Q: A tryptophan, the bulkiest of amino acids, marks the site on this target, a rhodanese domain-containing protein from an Acidobacteriota bacterium.

The target sequence is: MDFILSISGEELYEAISRGNDFVLADICPAESFKPGLIPGAINLPWSQISELAEQVITSKDAEIVVFSTNWDAGATVACTVELIEMGYTNVRFYIRELNHLIETSRKFESVFKSSQIVAA

The starting design, a 64-residue minibinder with three helices, is: MLTAEEVLEALQKIKNESDLSPEEKKDVQGYIDFFKDVIEFIDKTNKPSLVDIAVKIFIKMLFQ

How should I read the effects of its mutations?

A: The structures and binding effects are all computed estimates, which only experiments could confirm. Each mutant is compared with the working design, the best one so far.

Q: What does Ile14Phe do in the binder's first helix?

A: Computed binding stays about level. Neither the starting design nor this mutant has a reliable placement on the target, so the added aromatic ring cannot be tied to any contact. Ile14 stays.

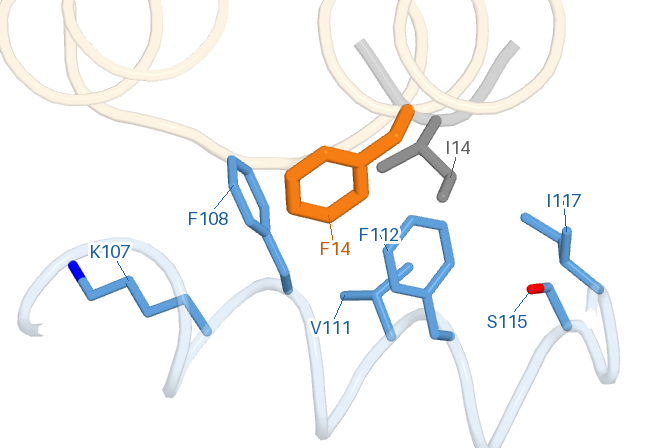
Ile14Phe, with the old side chain gray, the new one orange, and target residues including Phe108, Val111 and Phe112 blue. Throughout, dashed lines are the polar contacts of just the one model drawn; the description keeps to bonds found in a majority of the models.

Q: And Leu62Ile, in the third helix?

A: It is predicted to be tolerated, without a gain. Isoleucine branches closer to the backbone and rests against the target's Phe112, but there is no dependable leucine contact to compare. It is not kept.

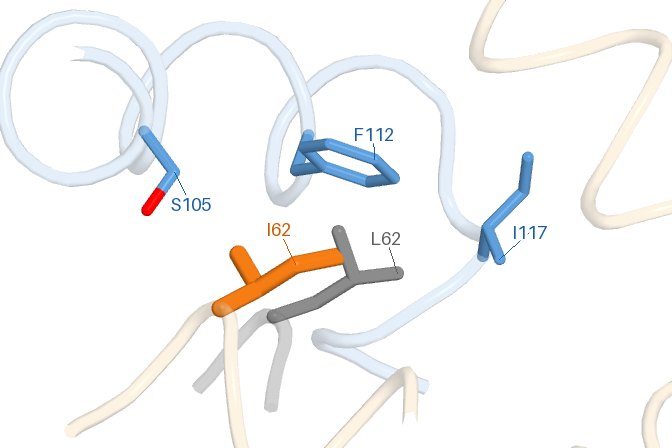
Leu62Ile with target residues Ser105, Phe112 and Ile117.

Q: What about Val38Ala/Lys47Glu/Leu50Met, spanning the second helix, the following loop and the third helix?

A: Computed binding goes down, and the set is dropped. It shrinks one hydrophobic side chain, reverses a charge and makes another side chain more flexible. With no trustworthy pose, the cause remains open.

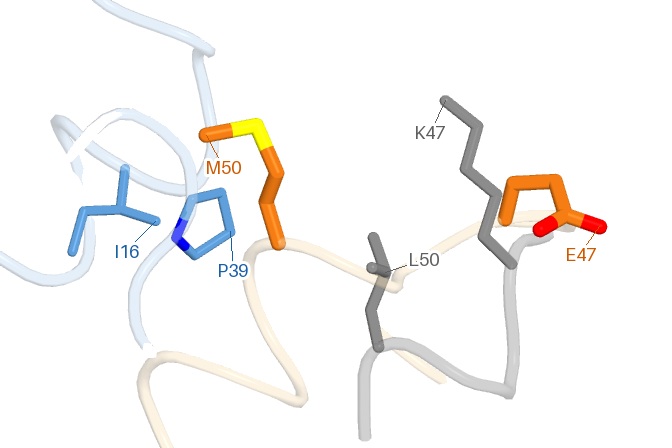
Leu50Met and Lys47Glu, with the old binder laid onto the new pose and target residues Ile16 and Pro39.

Q: How does Leu20Ala/Ala54Pro/Met61Phe fare, with one mutation in a loop and two in the third helix?

A: It scores below the working design. There are no reliable contacts to interpret. Proline lacks the backbone hydrogen-bond donor a helix uses, which makes it a suspect, though its effect is not isolated.

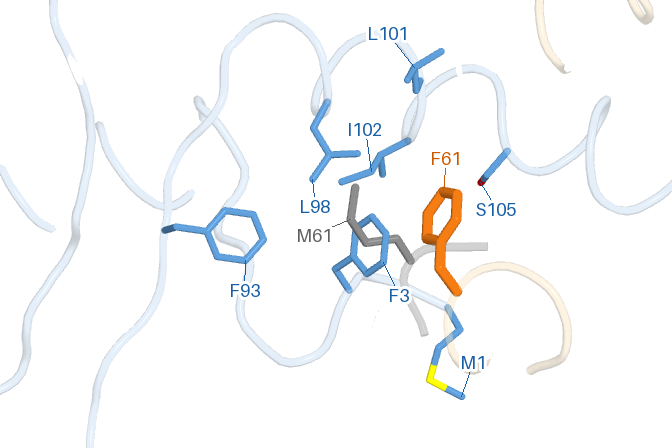
Met61Phe with target residues including Phe3, Phe93 and Leu101.

Q: What comes of Ser18Ile/Tyr31His/Asp37Ile, in the loop after the first helix and in the second helix?

A: A predicted loss. Two polar side chains turn hydrophobic and an aromatic ring shrinks, but the binder's placement is too uncertain to show which matters.

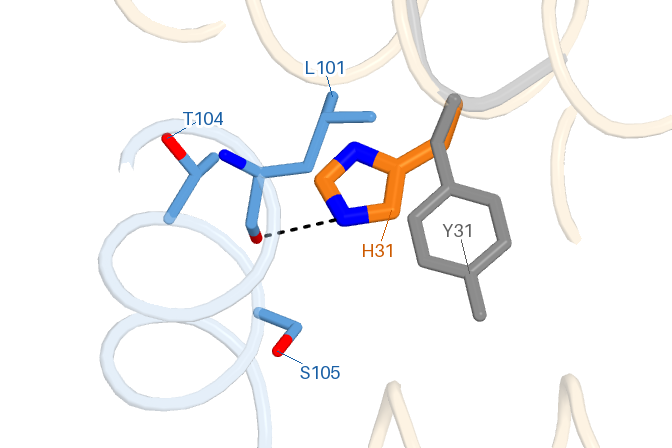
Tyr31His with target residues Leu101, Thr104 and Ser105.

Q: Back in the third helix, what does Leu62Val do?

A: Predicted affinity is about the same, and the pose is unresolved. Neither valine nor isoleucine offers a clear advantage here, so leucine remains.

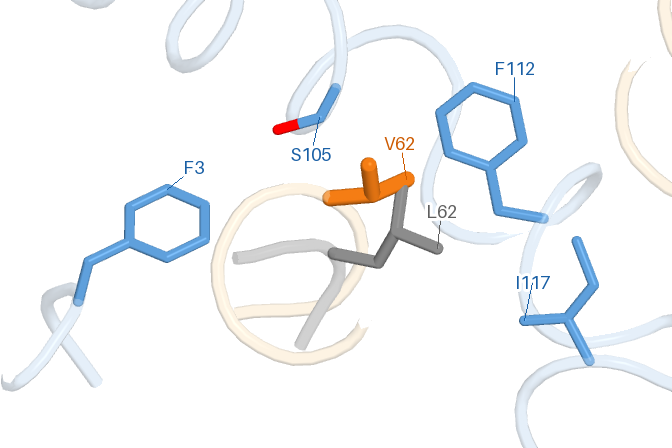
Leu62Val with target residues Phe3, Ser105, Phe112 and Ile117.

Q: And Lys60Met, in the same helix?

A: It scores level with the working design and is not adopted. Methionine keeps a long side chain while removing the positive charge, and the binder still finds no definite position.

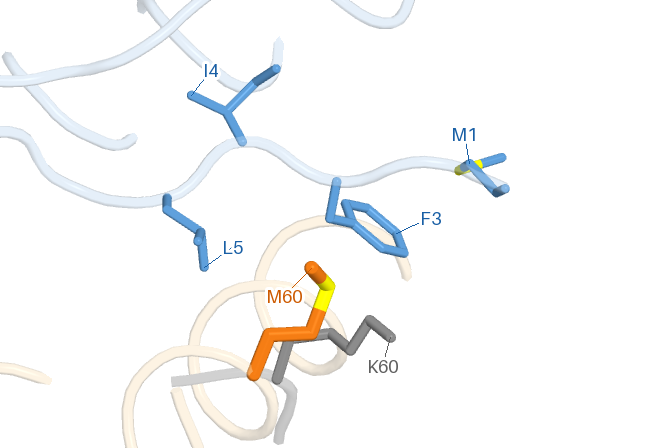
Lys60Met with target residues Met1, Phe3, Ile4 and Leu5.

Q: What happens with Asp37Ser/Ile57Val/Leu62Val, across the second and third helices?

A: Computed binding hardly moves, although contacts can now be read. Ser37 grazes the target's Gly74, Val57 meets its Ile4 and Phe93, and Val62 lies against its Ser105 and Phe112. A defined pose need not bring a predicted gain, and the starting sequence remains the working design.

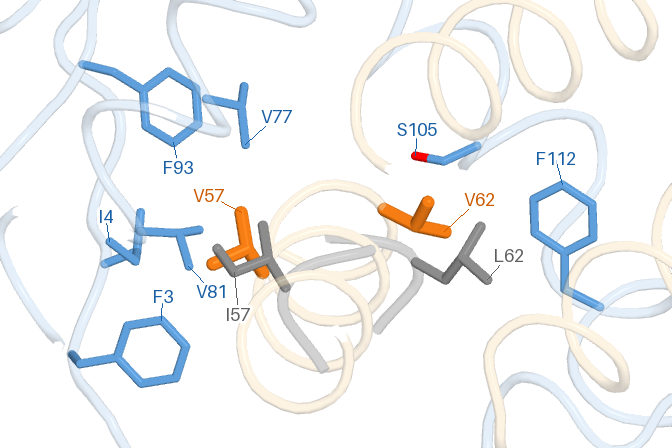
Ile57Val and Leu62Val with target residues including Ile4, Phe93, Ser105 and Phe112.

Q: What about Asp27Glu/Phe34Leu/Ile53Leu, in those same two helices?

A: Computed binding goes up, and all three are carried forward. Where the starting design has no settled pose, Glu27 now lies against the target's His100 and Thr104, hydrogen bonding to Thr104 and the backbone of Leu101. Leu34 touches the target's Ala73, while Leu53 meets its Met1, Val81, Ile84 and Glu85.

Glutamate's extra methylene may supply the reach for those hydrogen bonds, and the leucines may fit their patches better than a rigid ring or an isoleucine. The mutations arrive together, so none can claim the credit alone.

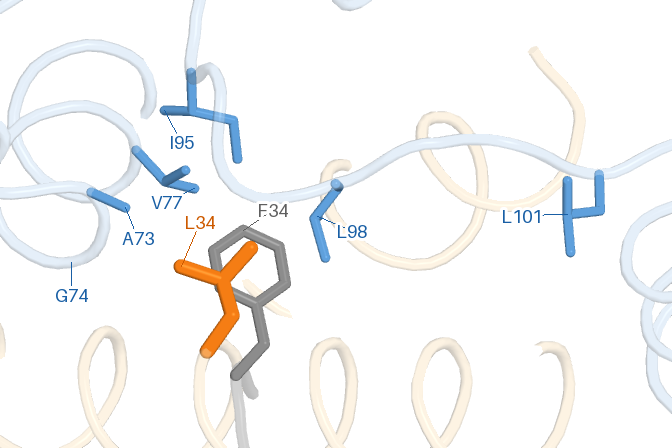
Phe34Leu with target residues including Ala73, Val77 and Ile95.

Q: How does Ala10Ile fare in the first helix?

A: It is predicted to be neutral and is not kept. Alanine already touches the target's Phe112, and isoleucine adds Ser115. Elsewhere, binder Leu2 and Glu24 gain contacts while Glu27 and Leu53 lose some, so the changes may offset one another.

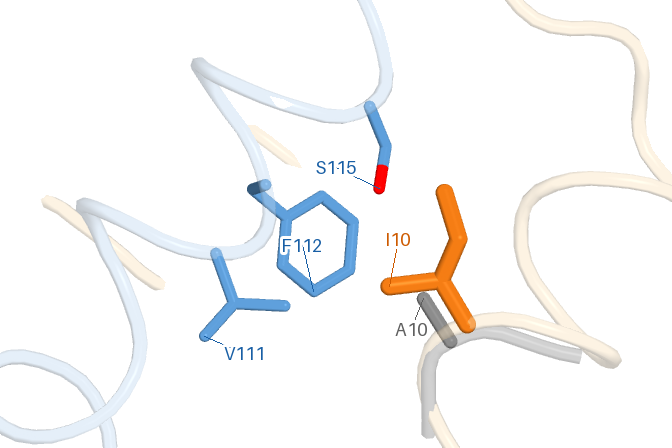
Ala10Ile with target residues Val111, Phe112 and Ser115.

Q: And Met1Ser/Ile14Leu/Tyr31His, at the binder's amino terminus and in its first two helices?

A: This is a predicted gain, and it becomes the working design. Position 1 has no stable contact either way. Leu14 keeps isoleucine's hydrophobic partners on the target, Phe108, Val111 and Phe112. His31 touches the target's Leu101, giving up tyrosine's packing with Leu98 and Phe108 and its hydrogen bond to His100.

Farther away, binder Thr45, Lys47 and Gln64 pick up the target's Trp46, Glu82 and Ile4, respectively, while Leu53 loses the target's Met1. The whole binder may be seated a little differently. Tyr31His also appears in an earlier predicted loss, so its own contribution is unclear.

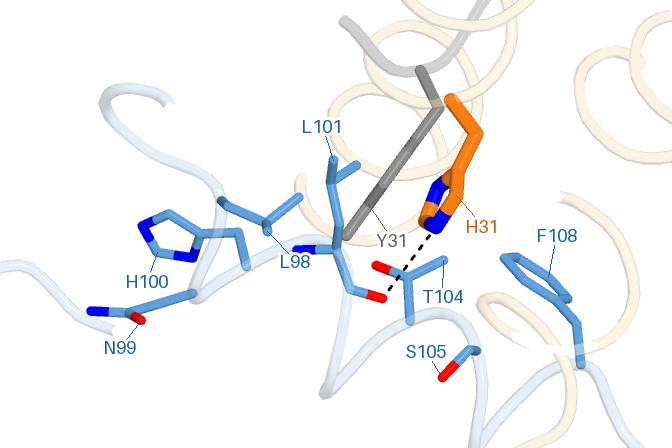
Tyr31His with target residues including Leu98, His100, Leu101 and Phe108.

Q: What does Leu20Ile/Glu27Thr/Ala54Glu do, in a loop and the second and third helices?

A: Predicted affinity is far lower, and the pose becomes uncertain. In the working design, Leu20 has no consistent partner, Glu27 hydrogen bonds to the target's Thr104, and Ala54 sits against its Val81. Threonine may be too short for that bond, and glutamate at 54 would press a charge against a hydrophobic side chain. Either could contribute, and the set is discarded.

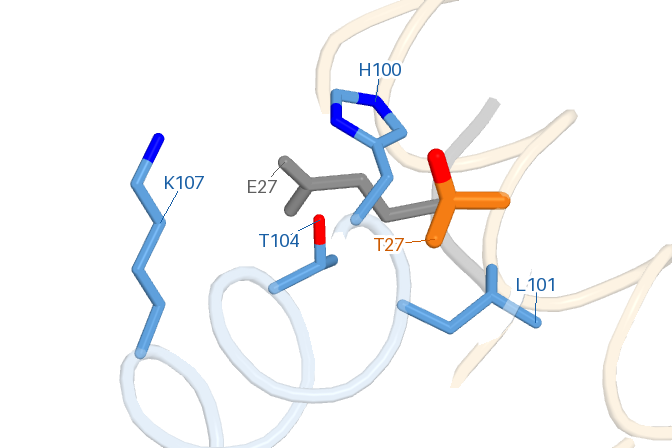
Glu27Thr with target residues His100, Leu101, Thr104 and Lys107.

Q: What about Glu27Gln/Phe63Leu/Gln64Lys, in the second helix and at the binder's carboxyl end?

A: The set is predicted to be tolerated, leaving the working design as it is. Gln27 still touches the target's Thr104 but hydrogen bonds to the His100 backbone instead. Leu63 retains the target's Phe108, Glu109 and Phe112 and loses Val118. Lys64 trades the target's Ile4 for Asp2, and its backbone bonds to Ser105. Binder Leu2 and Leu11 also gain packing. Length and hydrogen bonding may matter more than charge at position 27, though the other mutations could mask a cost.

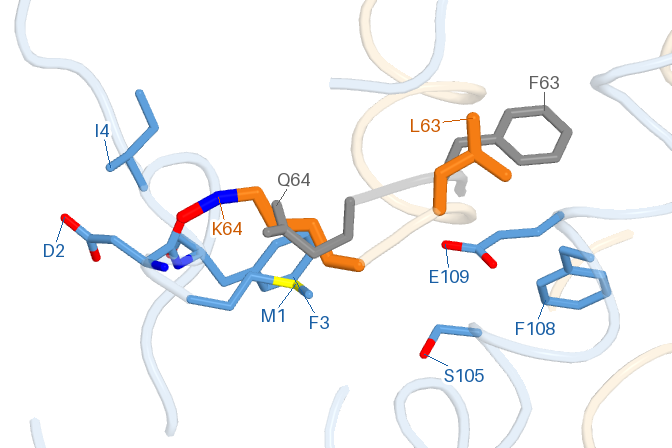
Phe63Leu and Gln64Lys with target residues including Asp2, Ser105 and Phe108.

Q: How does Leu34Phe/Asp37Val/Ile57Thr fare, in the second and third helices?

A: It scores far below the working design and loses its defined placement. Beforehand, Leu34 contacts the target's Ala73 and Ile95, Asp37 only brushes Gly74, and Ile57 nestles among Leu5, Val81 and Ile84. Restoring phenylalanine may crowd the first patch, while threonine brings a hydroxyl into a hydrophobic one. Their effects cannot be separated from that of Val37.

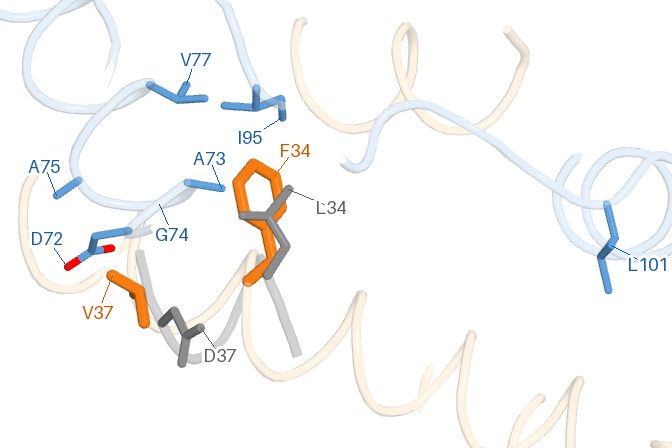
Leu34Phe and Asp37Val with target residues including Ala73, Gly74 and Ile95.

Q: And Leu11Met/Lys47Leu/Gln64Val, in the first helix, a loop and the tail?

A: Computed binding goes down sharply, with no dependable pose left. In the working design, Leu11 touches the target's Phe112, Lys47 forms a salt bridge with its Glu82, and Gln64 meets its Ile4. Leucine cannot make that charge pair, which is one plausible cause. None of the three is kept.

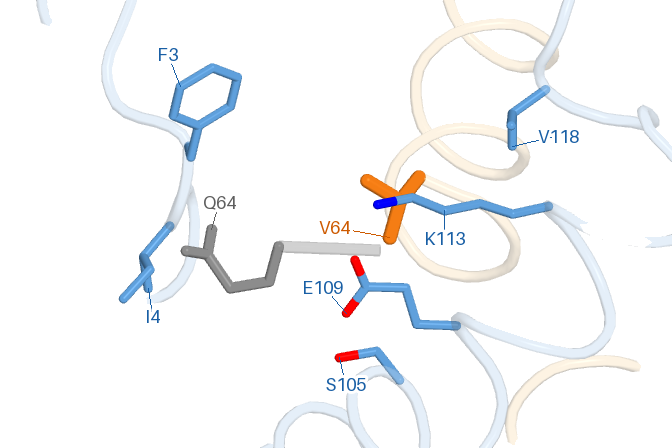
Gln64Val, with the mutant laid onto the earlier design's pose and target residues including Phe3, Ile4 and Ser105.

Q: What does Ile57Val do by itself in the third helix?

A: It is predicted to be advantageous and joins the working design. One carbon smaller, valine keeps the target's Leu5 and Val81 and releases Ile84. Elsewhere, binder Leu11 gains the target's Phe108, Asp19 forms a salt bridge with its Lys107, and Glu27 reaches its Asn99. Less bulk may let the binder settle more favorably. The same mutation belongs to an earlier neutral set, so its benefit may depend on the surrounding sequence.

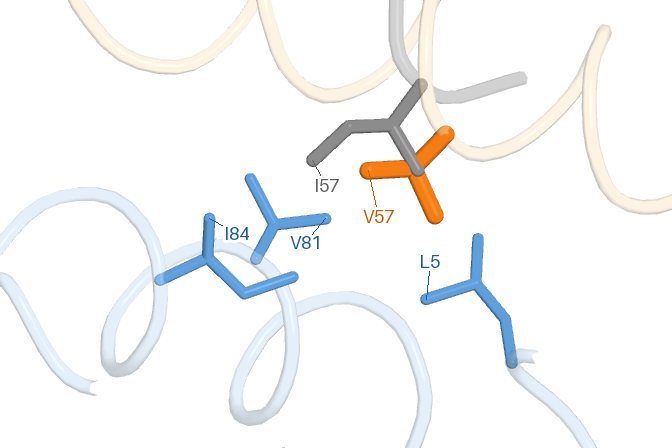
Ile57Val with target residues Leu5, Val81 and Ile84.

Q: And Leu53Val, one helical turn away?

A: It is predicted to be severely damaging, so Leu53 stays. Valine touches the same target residues, Val81, Ile84 and Glu85. Binder Thr45 loses the target's Trp46, while the Leu62 backbone gains a hydrogen bond to its Ser105. These contacts do not readily explain so large a loss. Valine's shorter reach or weaker preference for helices may be responsible.

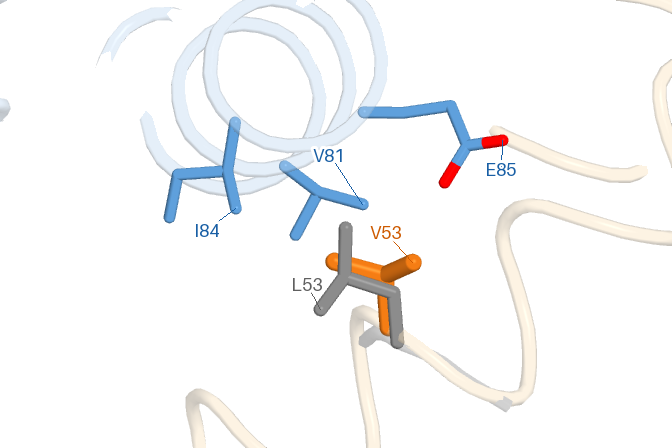
Leu53Val with target residues Val81, Ile84 and Glu85.

Q: What comes of Gly30Ala, in the second helix?

A: Predicted affinity is essentially unchanged, and glycine stays. Alanine generally suits helices better, but neither residue holds a target contact. Binder Val7 gains the target's Phe112, and the salt bridge to the target's Lys107 passes from Asp19 to Glu24.

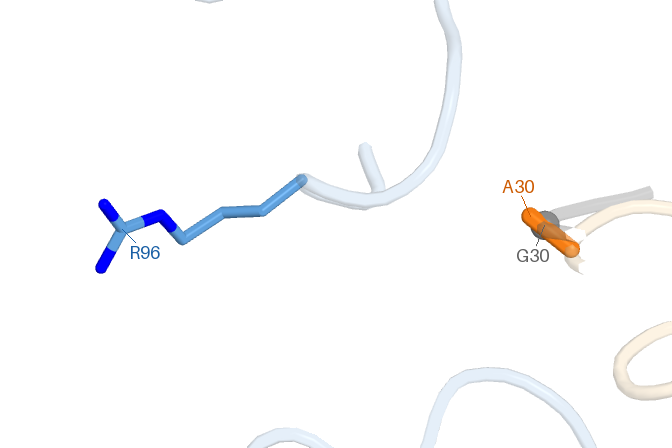
Gly30Ala with target residue Arg96.

Q: Which design comes out best overall?

A: The one carrying Met1Ser/Ile14Leu/Asp27Glu/Tyr31His/Phe34Leu/Ile53Leu/Ile57Val. Its computed binding is far above that of the start, and its interface is confidently predicted.

Its sequence is: SLTAEEVLEALQKLKNESDLSPEEKKEVQGHIDLFKDVIEFIDKTNKPSLVDLAVKVFIKMLFQ

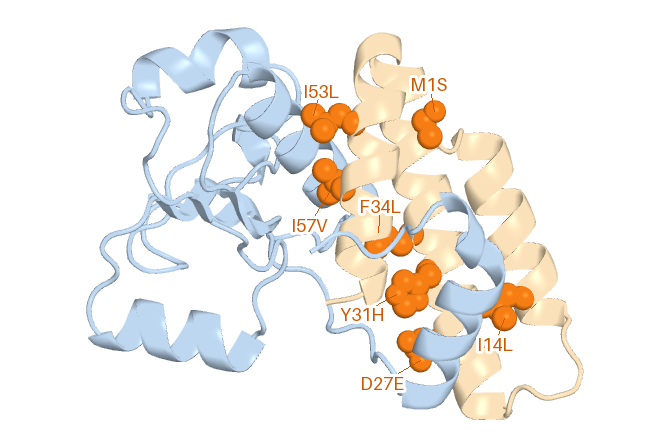
The whole final complex, with the target pale blue, the binder pale orange and side chains that differ from the start as orange spheres.

Q: What does this target want from a binder?

A: The predictions favor a broad hydrophobic face with carefully sized side chains. The clearest evidence, from single mutations, lies around the target's Val81: binder position 53 prefers leucine to valine, while 57 prefers valine to isoleucine. Binder Leu50 and Ala54 share that patch. Binder Ala10, Leu11, Leu14, Leu62 and Phe63 cover the region around the target's Phe108 and Phe112. Along the second helix, Leu34 meets the target's Ala73 and Ile95, Val38 its Val77 and Ala78, and Phe41 and Thr45 its Trp46.

The favored polar contacts come from a long hydrogen-bonding side chain at binder position 27, facing the target's Thr104 and nearby backbone, and a lysine at 47 opposite its Glu82.

The predictions argue against shortening Leu53. Less certainly, because these mutations come in groups, they also disfavor threonine at 27 or 57, phenylalanine at 34, proline or glutamate at 54, and losing the positive charge at 47. Added bulk at 10 or 30 brings no predicted gain.